Binder Design Against RuvC, Mutation by Mutation

The target was the crossover junction endodeoxyribonuclease RuvC.

Target sequence: MNKIIKVVGIDPSLSNFGIVFGELDIGNNTVVKIERMELTQTESGDTKKSVRVNSDDLRRASEIWKKAKPIIEQAQLIFCELPVGSQSSRAQTSYGICIGVLACIDKPLIQVTPIEIKKFVAGKKTTTKEEIIAWATQKHPEAPWLTRKEKGKVKLVNKNEHLADAIAAIHTGMQTDQYRQIASVLSSLI
Starting binder: NKGGLNMTQEELKEAVKIVSKAIKFEEKILAAAEASGDVKKAKLAREVLQDLYRILKDVLDQLQ

Here is the predicted structure of the unmutated complex.
Amino acid sequence: MNKIIKVVGIDPSLSNFGIVFGELDIGNNTVVKIERMELTQTESGDTKKSVRVNSDDLRRASEIWKKAKPIIEQAQLIFCELPVGSQSSRAQTSYGICIGVLACIDKPLIQVTPIEIKKFVAGKKTTTKEEIIAWATQKHPEAPWLTRKEKGKVKLVNKNEHLADAIAAIHTGMQTDQYRQIASVLSSLI
Amino acid sequence: NKGGLNMTQEELKEAVKIVSKAIKFEEKILAAAEASGDVKKAKLAREVLQDLYRILKDVLDQLQ
């Protein structure tokens, strides 16, 4: 009997928070389908009005969490790429707020590094946005990829890279010993 | 000037949770940097914490 669980993949960023929802066959270790994909894009607030002590980052994080939480609640296992830190105090504060959002997740969570994803997808330490999109669309052509219409053609948009990274986090996380342990536990409960 | 975050009371309560977890994470980074003598990392962590404490105060000031 196949054991199917609902899973989420996350590519975390305040600017481009990618989240995907799908089905994982833990008996066959196969991502069966990607049913839902959402990209939450936030922008810095209007700086013309004030230089406030309040961080616009928190408003952006709240917007992300409001949209991500109901999707995460439907899943049994979450896979997440670790966001990249920064040497800039401003960027590191934004990174910390983004970590705060991830820390609100109360589901089993497997984290993978950007380097792990790139090595899995391309077999090298660097990968272009075109390469990750091509890999993910080949793996999951049925997923609801973002498109736009440009004079007679339906075209994939570049911001799909964030959704592709979220999908890659699932596939990369499935290669870990942590996944095998969690999948064993989940299999015994289902 | 203390403009509002334009958030509901429920959203503000969730925001407190988010920023509180961010603070706890950064406090661990600071402690590790101080223990290892990494002056540059400790300085950055303190600057980030100042921003986060300010953000937390602003949210708490808007809770009813």

Every structure and every change in binding described here came from a structure prediction model; nothing was measured in the lab.

1. Trial 1 took the starting binder as the working design and made L5M and A22L. Where these two were made together, this binder's predicted affinity slipped a long way, so the working design stayed as it was. L5, in the binder's leading loop, had no steady contact with the target. A22, on the first helix, lightly touched the target's G96, I97 and G100. With both mutations in place, the model could not settle on how either new side chain met the target. One possible reason is size: leucine is much bulkier than alanine, and A22 sat close to the target's surface. The pair was not separated, though, so L5M may have played a part.

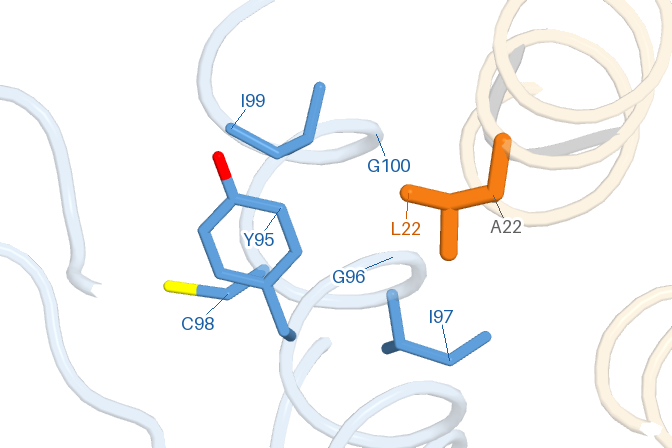
Close-up of A22L, with the variant laid onto the earlier design's pose: old side chain gray, new one orange, and target residues Y95, G96, I97, C98, I99 and G100 blue. In every panel, a dashed line is a polar contact in that particular model; the discussion ignores those that don't recur across predictions.

2. Trial 2 made I55M. With this mutation, binding to the target was predicted to be comparable, and the working design was kept. I55, on the binder's second helix, rested against the target's L58. M55 kept that contact and added the target's N54 and I97, while the neighboring D51 of the binder gained a hydrogen bond to N54. Both side chains are apolar, which probably explains why the swap was tolerated. Why the extra contacts brought no predicted gain is not clear from the model.

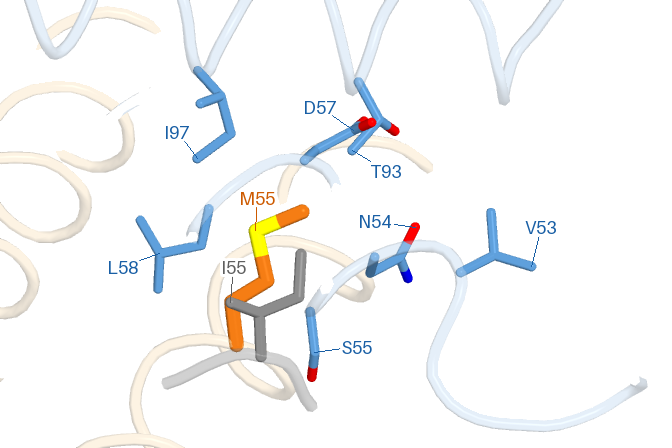
Close-up of I55M, with target residues V53, N54, S55, D57, L58, T93 and I97.

3. Trial 3 made E11D and E14K. Consider the two together, which were predicted to worsen binding greatly; the working design did not change. Both positions are on the first helix, facing a basic part of the target. E11 formed a salt bridge with the target's K66, while E14 formed one with K69 and a hydrogen bond to W65. In the variant, neither new residue had a placement the model was sure of. Charge offers a likely reason: K14 put a positive side chain where the target already had lysines. E11D kept its negative charge on a shorter side chain, and its own share of the loss is unknown.

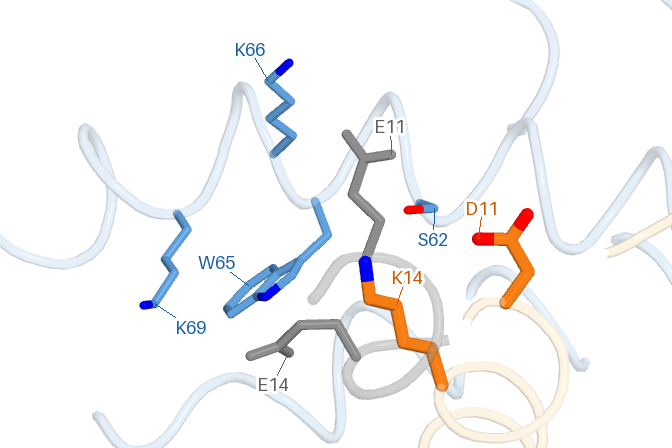
Close-up of E14K and E11D, with target residues S62, W65, K66 and K69.

4. Trial 4 made E14D and I55M. Where both were made, this binder's affinity was predicted to climb by a large margin, and the pair was carried into the working design. D14 gave up the contacts E14 had made with the target's K69 and instead lay against W65. M55 again reached N54, L58 and I97. Elsewhere, the backbone of the binder's E11 gained a hydrogen bond to the target's S62, while I18 lost its contacts with L58 and W65. I55M alone had made little predicted difference in trial 2, which points toward E14D, or the combination, as the source of the gain. The contacts do not show why losing a salt bridge should have helped.

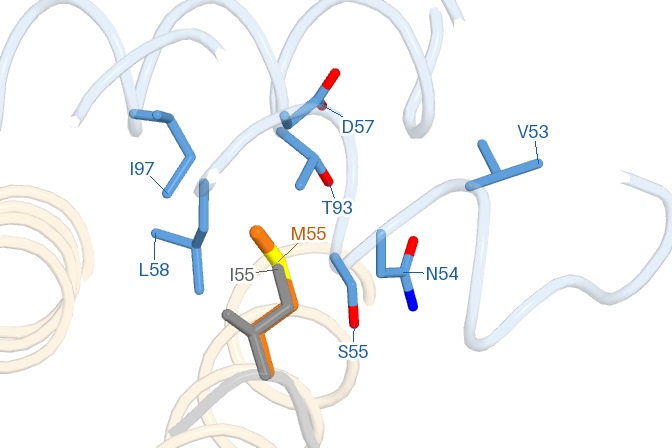
Close-up of I55M, with target residues V53, N54, S55, D57, L58, T93 and I97.

5. Trial 5 made K17R and D51E. With both in place, binding to the target was predicted to be better, and the two mutations joined the working design. K17, on the first helix, had only rested against the target's C104. R17 kept that contact, and its side chain added a hydrogen bond to C104's backbone and a salt bridge with D106. On the second helix, D51 had a hydrogen bond to the target's T93; E51 gave that up for packing against N54 and T93. The positive charge of R17 beside the negative D106 is a plausible source of the gain, but the trial did not separate the two mutations.

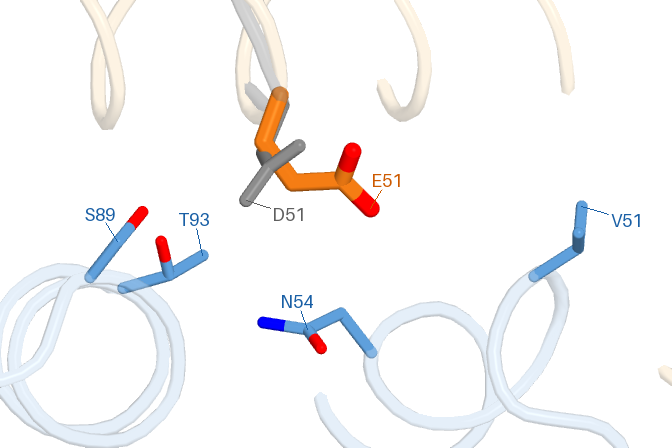
Close-up of D51E, with target residues V51, N54, S89 and T93.

6. Trial 6 made A22T and F25T. Consider this pair, which was predicted to worsen binding greatly; it was not carried forward. T22 still touched the target's I97, and it added contact with G96 and a side-chain hydrogen bond to that residue's backbone. F25, further along the first helix, had packed against the target's Y95 and I99, and T25 kept no steady contact with either. The likelier cause is the loss of a large aromatic side chain from an apolar patch, although A22T was changed at the same time.

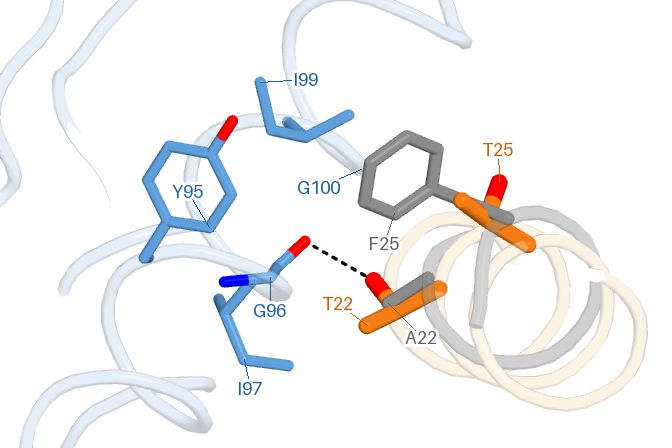
Close-up of A22T and F25T, with target residues Y95, G96, I97, I99 and G100.

7. Trial 7 made E11V and E26T. Where both were made, this binder's predicted affinity slipped a long way, and the working design stood. E11 had held the target's K66 by a salt bridge and S62 through its backbone. V11 lost both and only grazed S62. E26 had scarcely met the target's Q92, and T26 did not meet it steadily at all. Valine carries no charge to pair with K66, which probably accounts for much of the drop, though E26T cannot be ruled out.

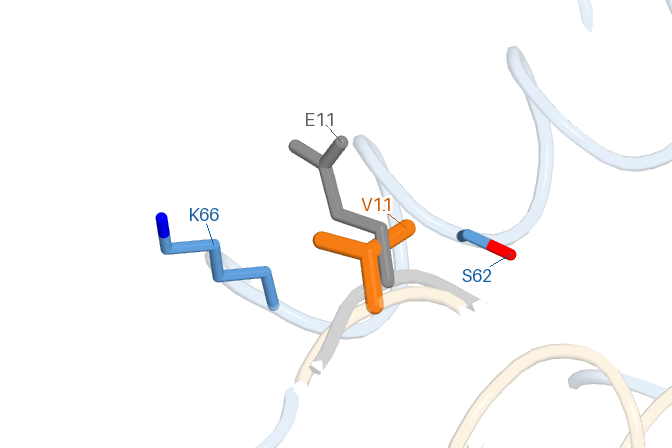
Close-up of E11V, with target residues S62 and K66.

8. Trial 8 made I18Y. With this mutation, binding to the target was predicted to be poorer, and I18 was kept. I18, on the first helix, lay against the target's A61, G100 and V101. Y18 kept all three and added a side-chain hydrogen bond to the backbone of S62. Meanwhile, the backbones of the binder's E11 and A15 lost their own hydrogen bonds to S62. Tyrosine is larger and more polar than isoleucine, so it may have suited this mostly apolar site less well.

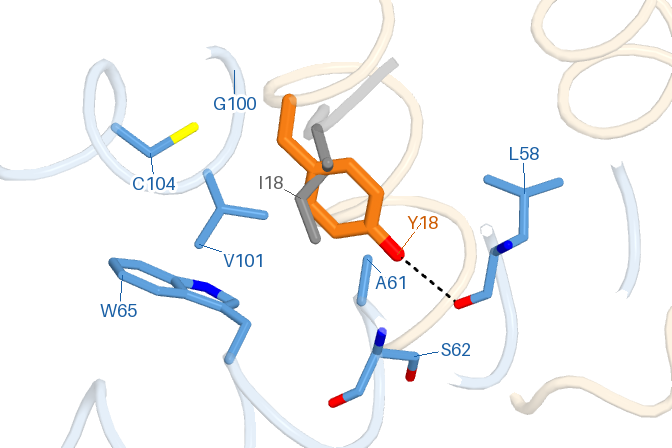
Close-up of I18Y, with target residues L58, A61, S62, W65, G100, V101 and C104.

9. Trial 9 made V19I and L44H. Consider the two together, which were predicted to worsen binding greatly; neither was adopted. On the first helix, I19 touched the target's L58 and I97 just as V19 had. On the second, L44 had packed against Q87 and S89, and H44 kept only S89. Histidine is more polar than leucine and may have packed less well there, but V19I could also have contributed.

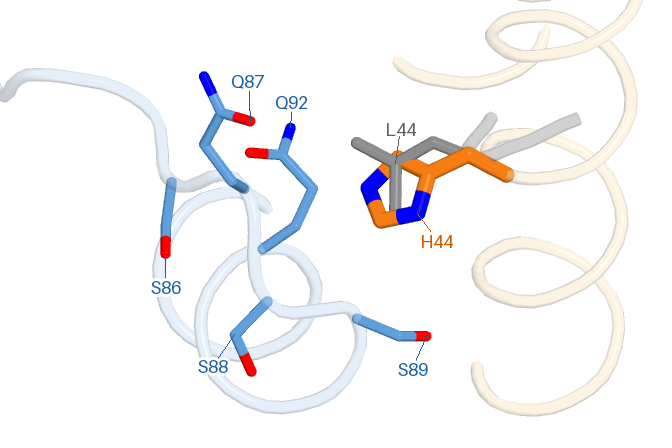
Close-up of L44H, with target residues S86, Q87, S88, S89 and Q92.

10. Trial 10 made K21R and F25P. Where these were made, this binder's affinity was predicted to slip a long way, and the working design was unchanged. R21 gained a side-chain hydrogen bond to the backbone of the target's A103 but lost contact with C104. P25 lost the target's Y95 and only brushed I99. Proline fits poorly within a helix and lacks phenylalanine's aromatic bulk, so F25P is the likelier culprit, though the trial did not isolate it.

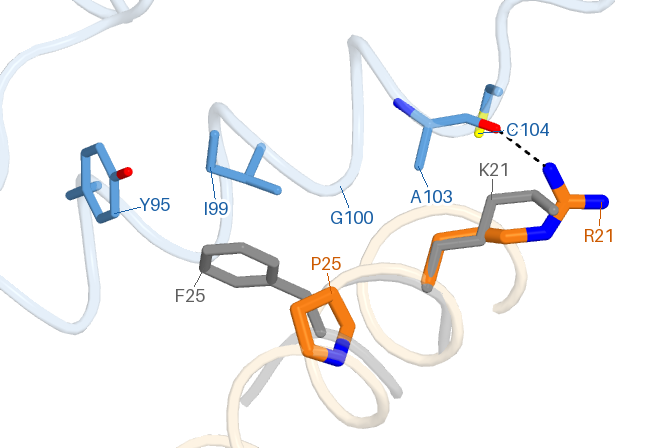
Close-up of K21R and F25P, with target residues Y95, I99, G100, A103 and C104.

11. Trial 11 made V19T and V48I. With both made, binding to the target was predicted to be much poorer, and they were left out. T19 lightly touched the target's L58 and lost I97. I48, on the second helix, kept Q92 but lost T93. The binder's F25 and L44 also lost contacts. Threonine is more polar than valine, which may have weakened the apolar contact at 19; the share due to V48I is unknown.

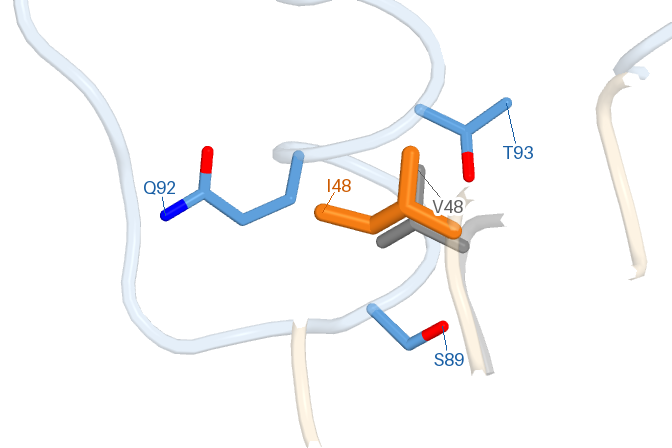
Close-up of V48I, with target residues S89, Q92 and T93.

12. Trial 12 made D14E. Consider this single mutation, which was predicted to worsen binding greatly, so D14 stayed. E14 regained the hydrogen bond to the target's W65 and the salt bridge with K69. Even so, the backbone hydrogen bonds from the binder's E11 and A15 to S62 disappeared. Those losses may have mattered, but the contacts at position 14 alone would have suggested the opposite result.

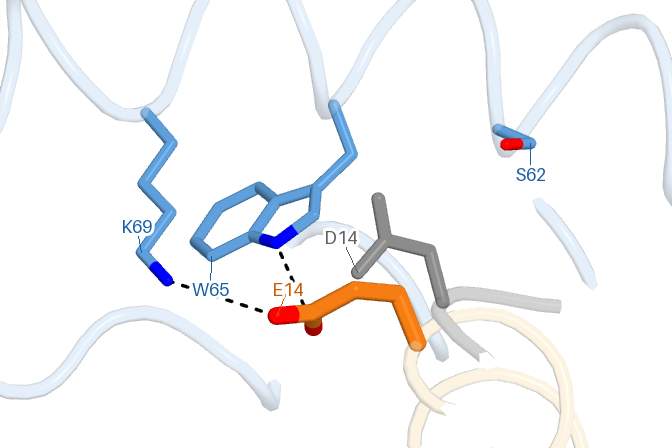
Close-up of D14E, with target residues S62, W65 and K69.

13. Trial 13 made G3E and R17W. Where both were made, this binder's predicted affinity slipped, and the working design was kept. E3, in the leading loop, only grazed the target's K49. W17 still packed against C104 but lost R17's hydrogen bond there and its salt bridge with D106. Tryptophan has no charge to offer D106, a likely reason for the drop, with G3E's part unresolved.

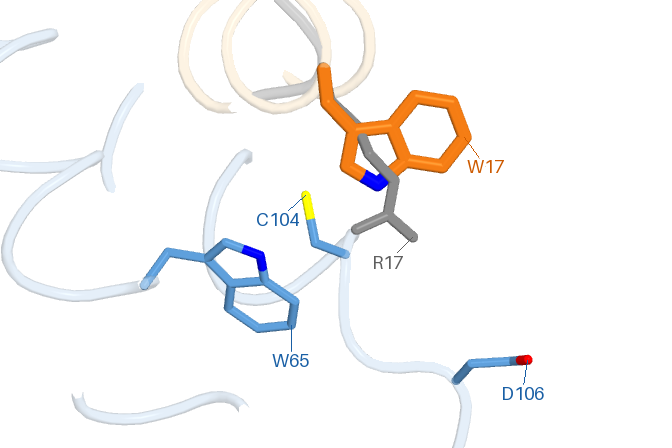
Close-up of R17W, with target residues W65, C104 and D106.

14. Trial 14 made L52H. With this mutation, binding to the target was predicted to be better, and H52 entered the working design. L52, on the second helix, had packed against the target's I97. H52 kept that contact, added G96, and made a side-chain hydrogen bond to the backbone of T93. Histidine can pack and hydrogen-bond at once, which probably suited this mixed site.

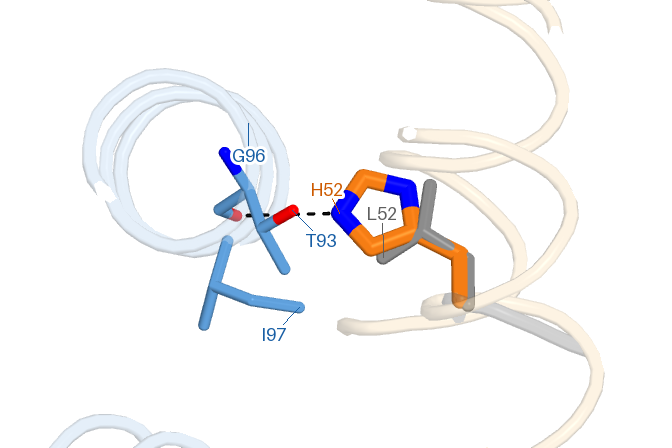
Close-up of L52H, with target residues T93, G96 and I97.

15. Trial 15 made V48Q. Consider this mutation, which was predicted to worsen binding; V48 was retained. Q48 still lay against the target's Q92 and added hydrogen bonds to T93. Elsewhere, the binder's A15 lost L58, V19 lost I97 and L44 lost Q87. The new polar contacts apparently did not make up for those apolar losses.

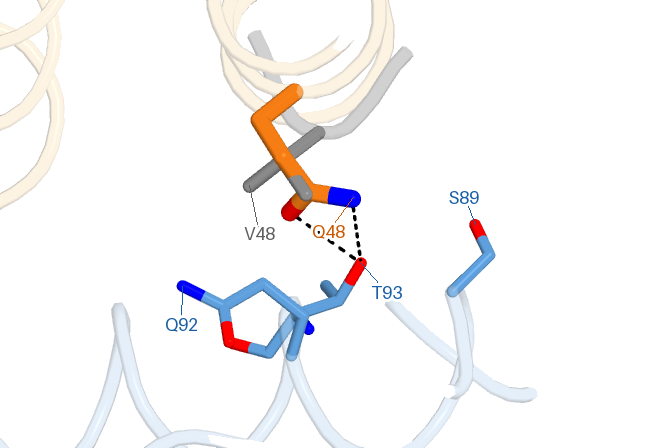
Close-up of V48Q, with target residues S89, Q92 and T93.

The best design overall was therefore the one from trial 14, carrying E14D, K17R, D51E, L52H and I55M. It was predicted to bind far better than the starting binder.

Final binder: NKGGLNMTQEELKDAVRIVSKAIKFEEKILAAAEASGDVKKAKLAREVLQEHYRMLKDVLDQLQ

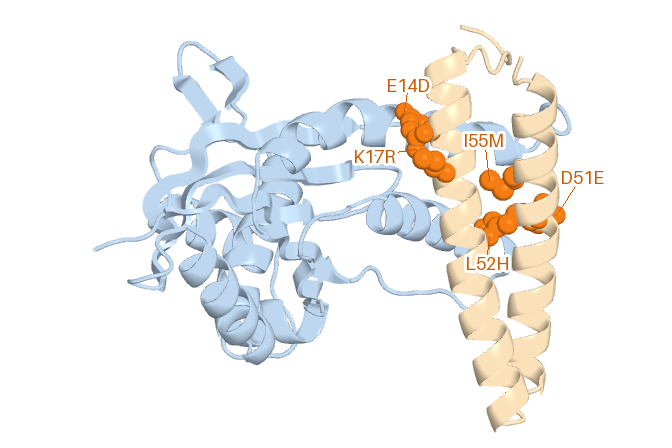
The whole final complex, with the target pale blue, the binder pale orange, and the side chains that differ from the start shown as orange spheres.

What does this target want from a binder? The predictions favor an apolar face on the first helix: A15, I18, V19, A22 and F25, set against the target's L58, A61, I97, I99, G100 and V101, with Y95 beside F25. Tyrosine at 18 was unfavorable on its own. Changes at 19, 22 and 25 always came with a second mutation, so the case for keeping those residues is strong but not isolated.

Around that face, charge should complement the target. The predictions favor glutamate at 11, near K66, and arginine at 17, near D106, though both were tested only in pairs. At 14, aspartate was clearly preferred to glutamate, for reasons the contacts leave open.

On the second helix, they favor histidine at 52, and valine over glutamine at 48. Leucine at 44 and glutamate at 51 are supported only by paired trials. Position 55 accepted isoleucine or methionine about equally in the starting binder.

The things to avoid are proline or a small polar residue at 25, positive charge near K66 and K69, and choosing a mutation only because it adds a hydrogen bond. I18Y, D14E and V48Q each gained one and were still predicted to bind less well, while L52H gained one and kept its apolar contact too.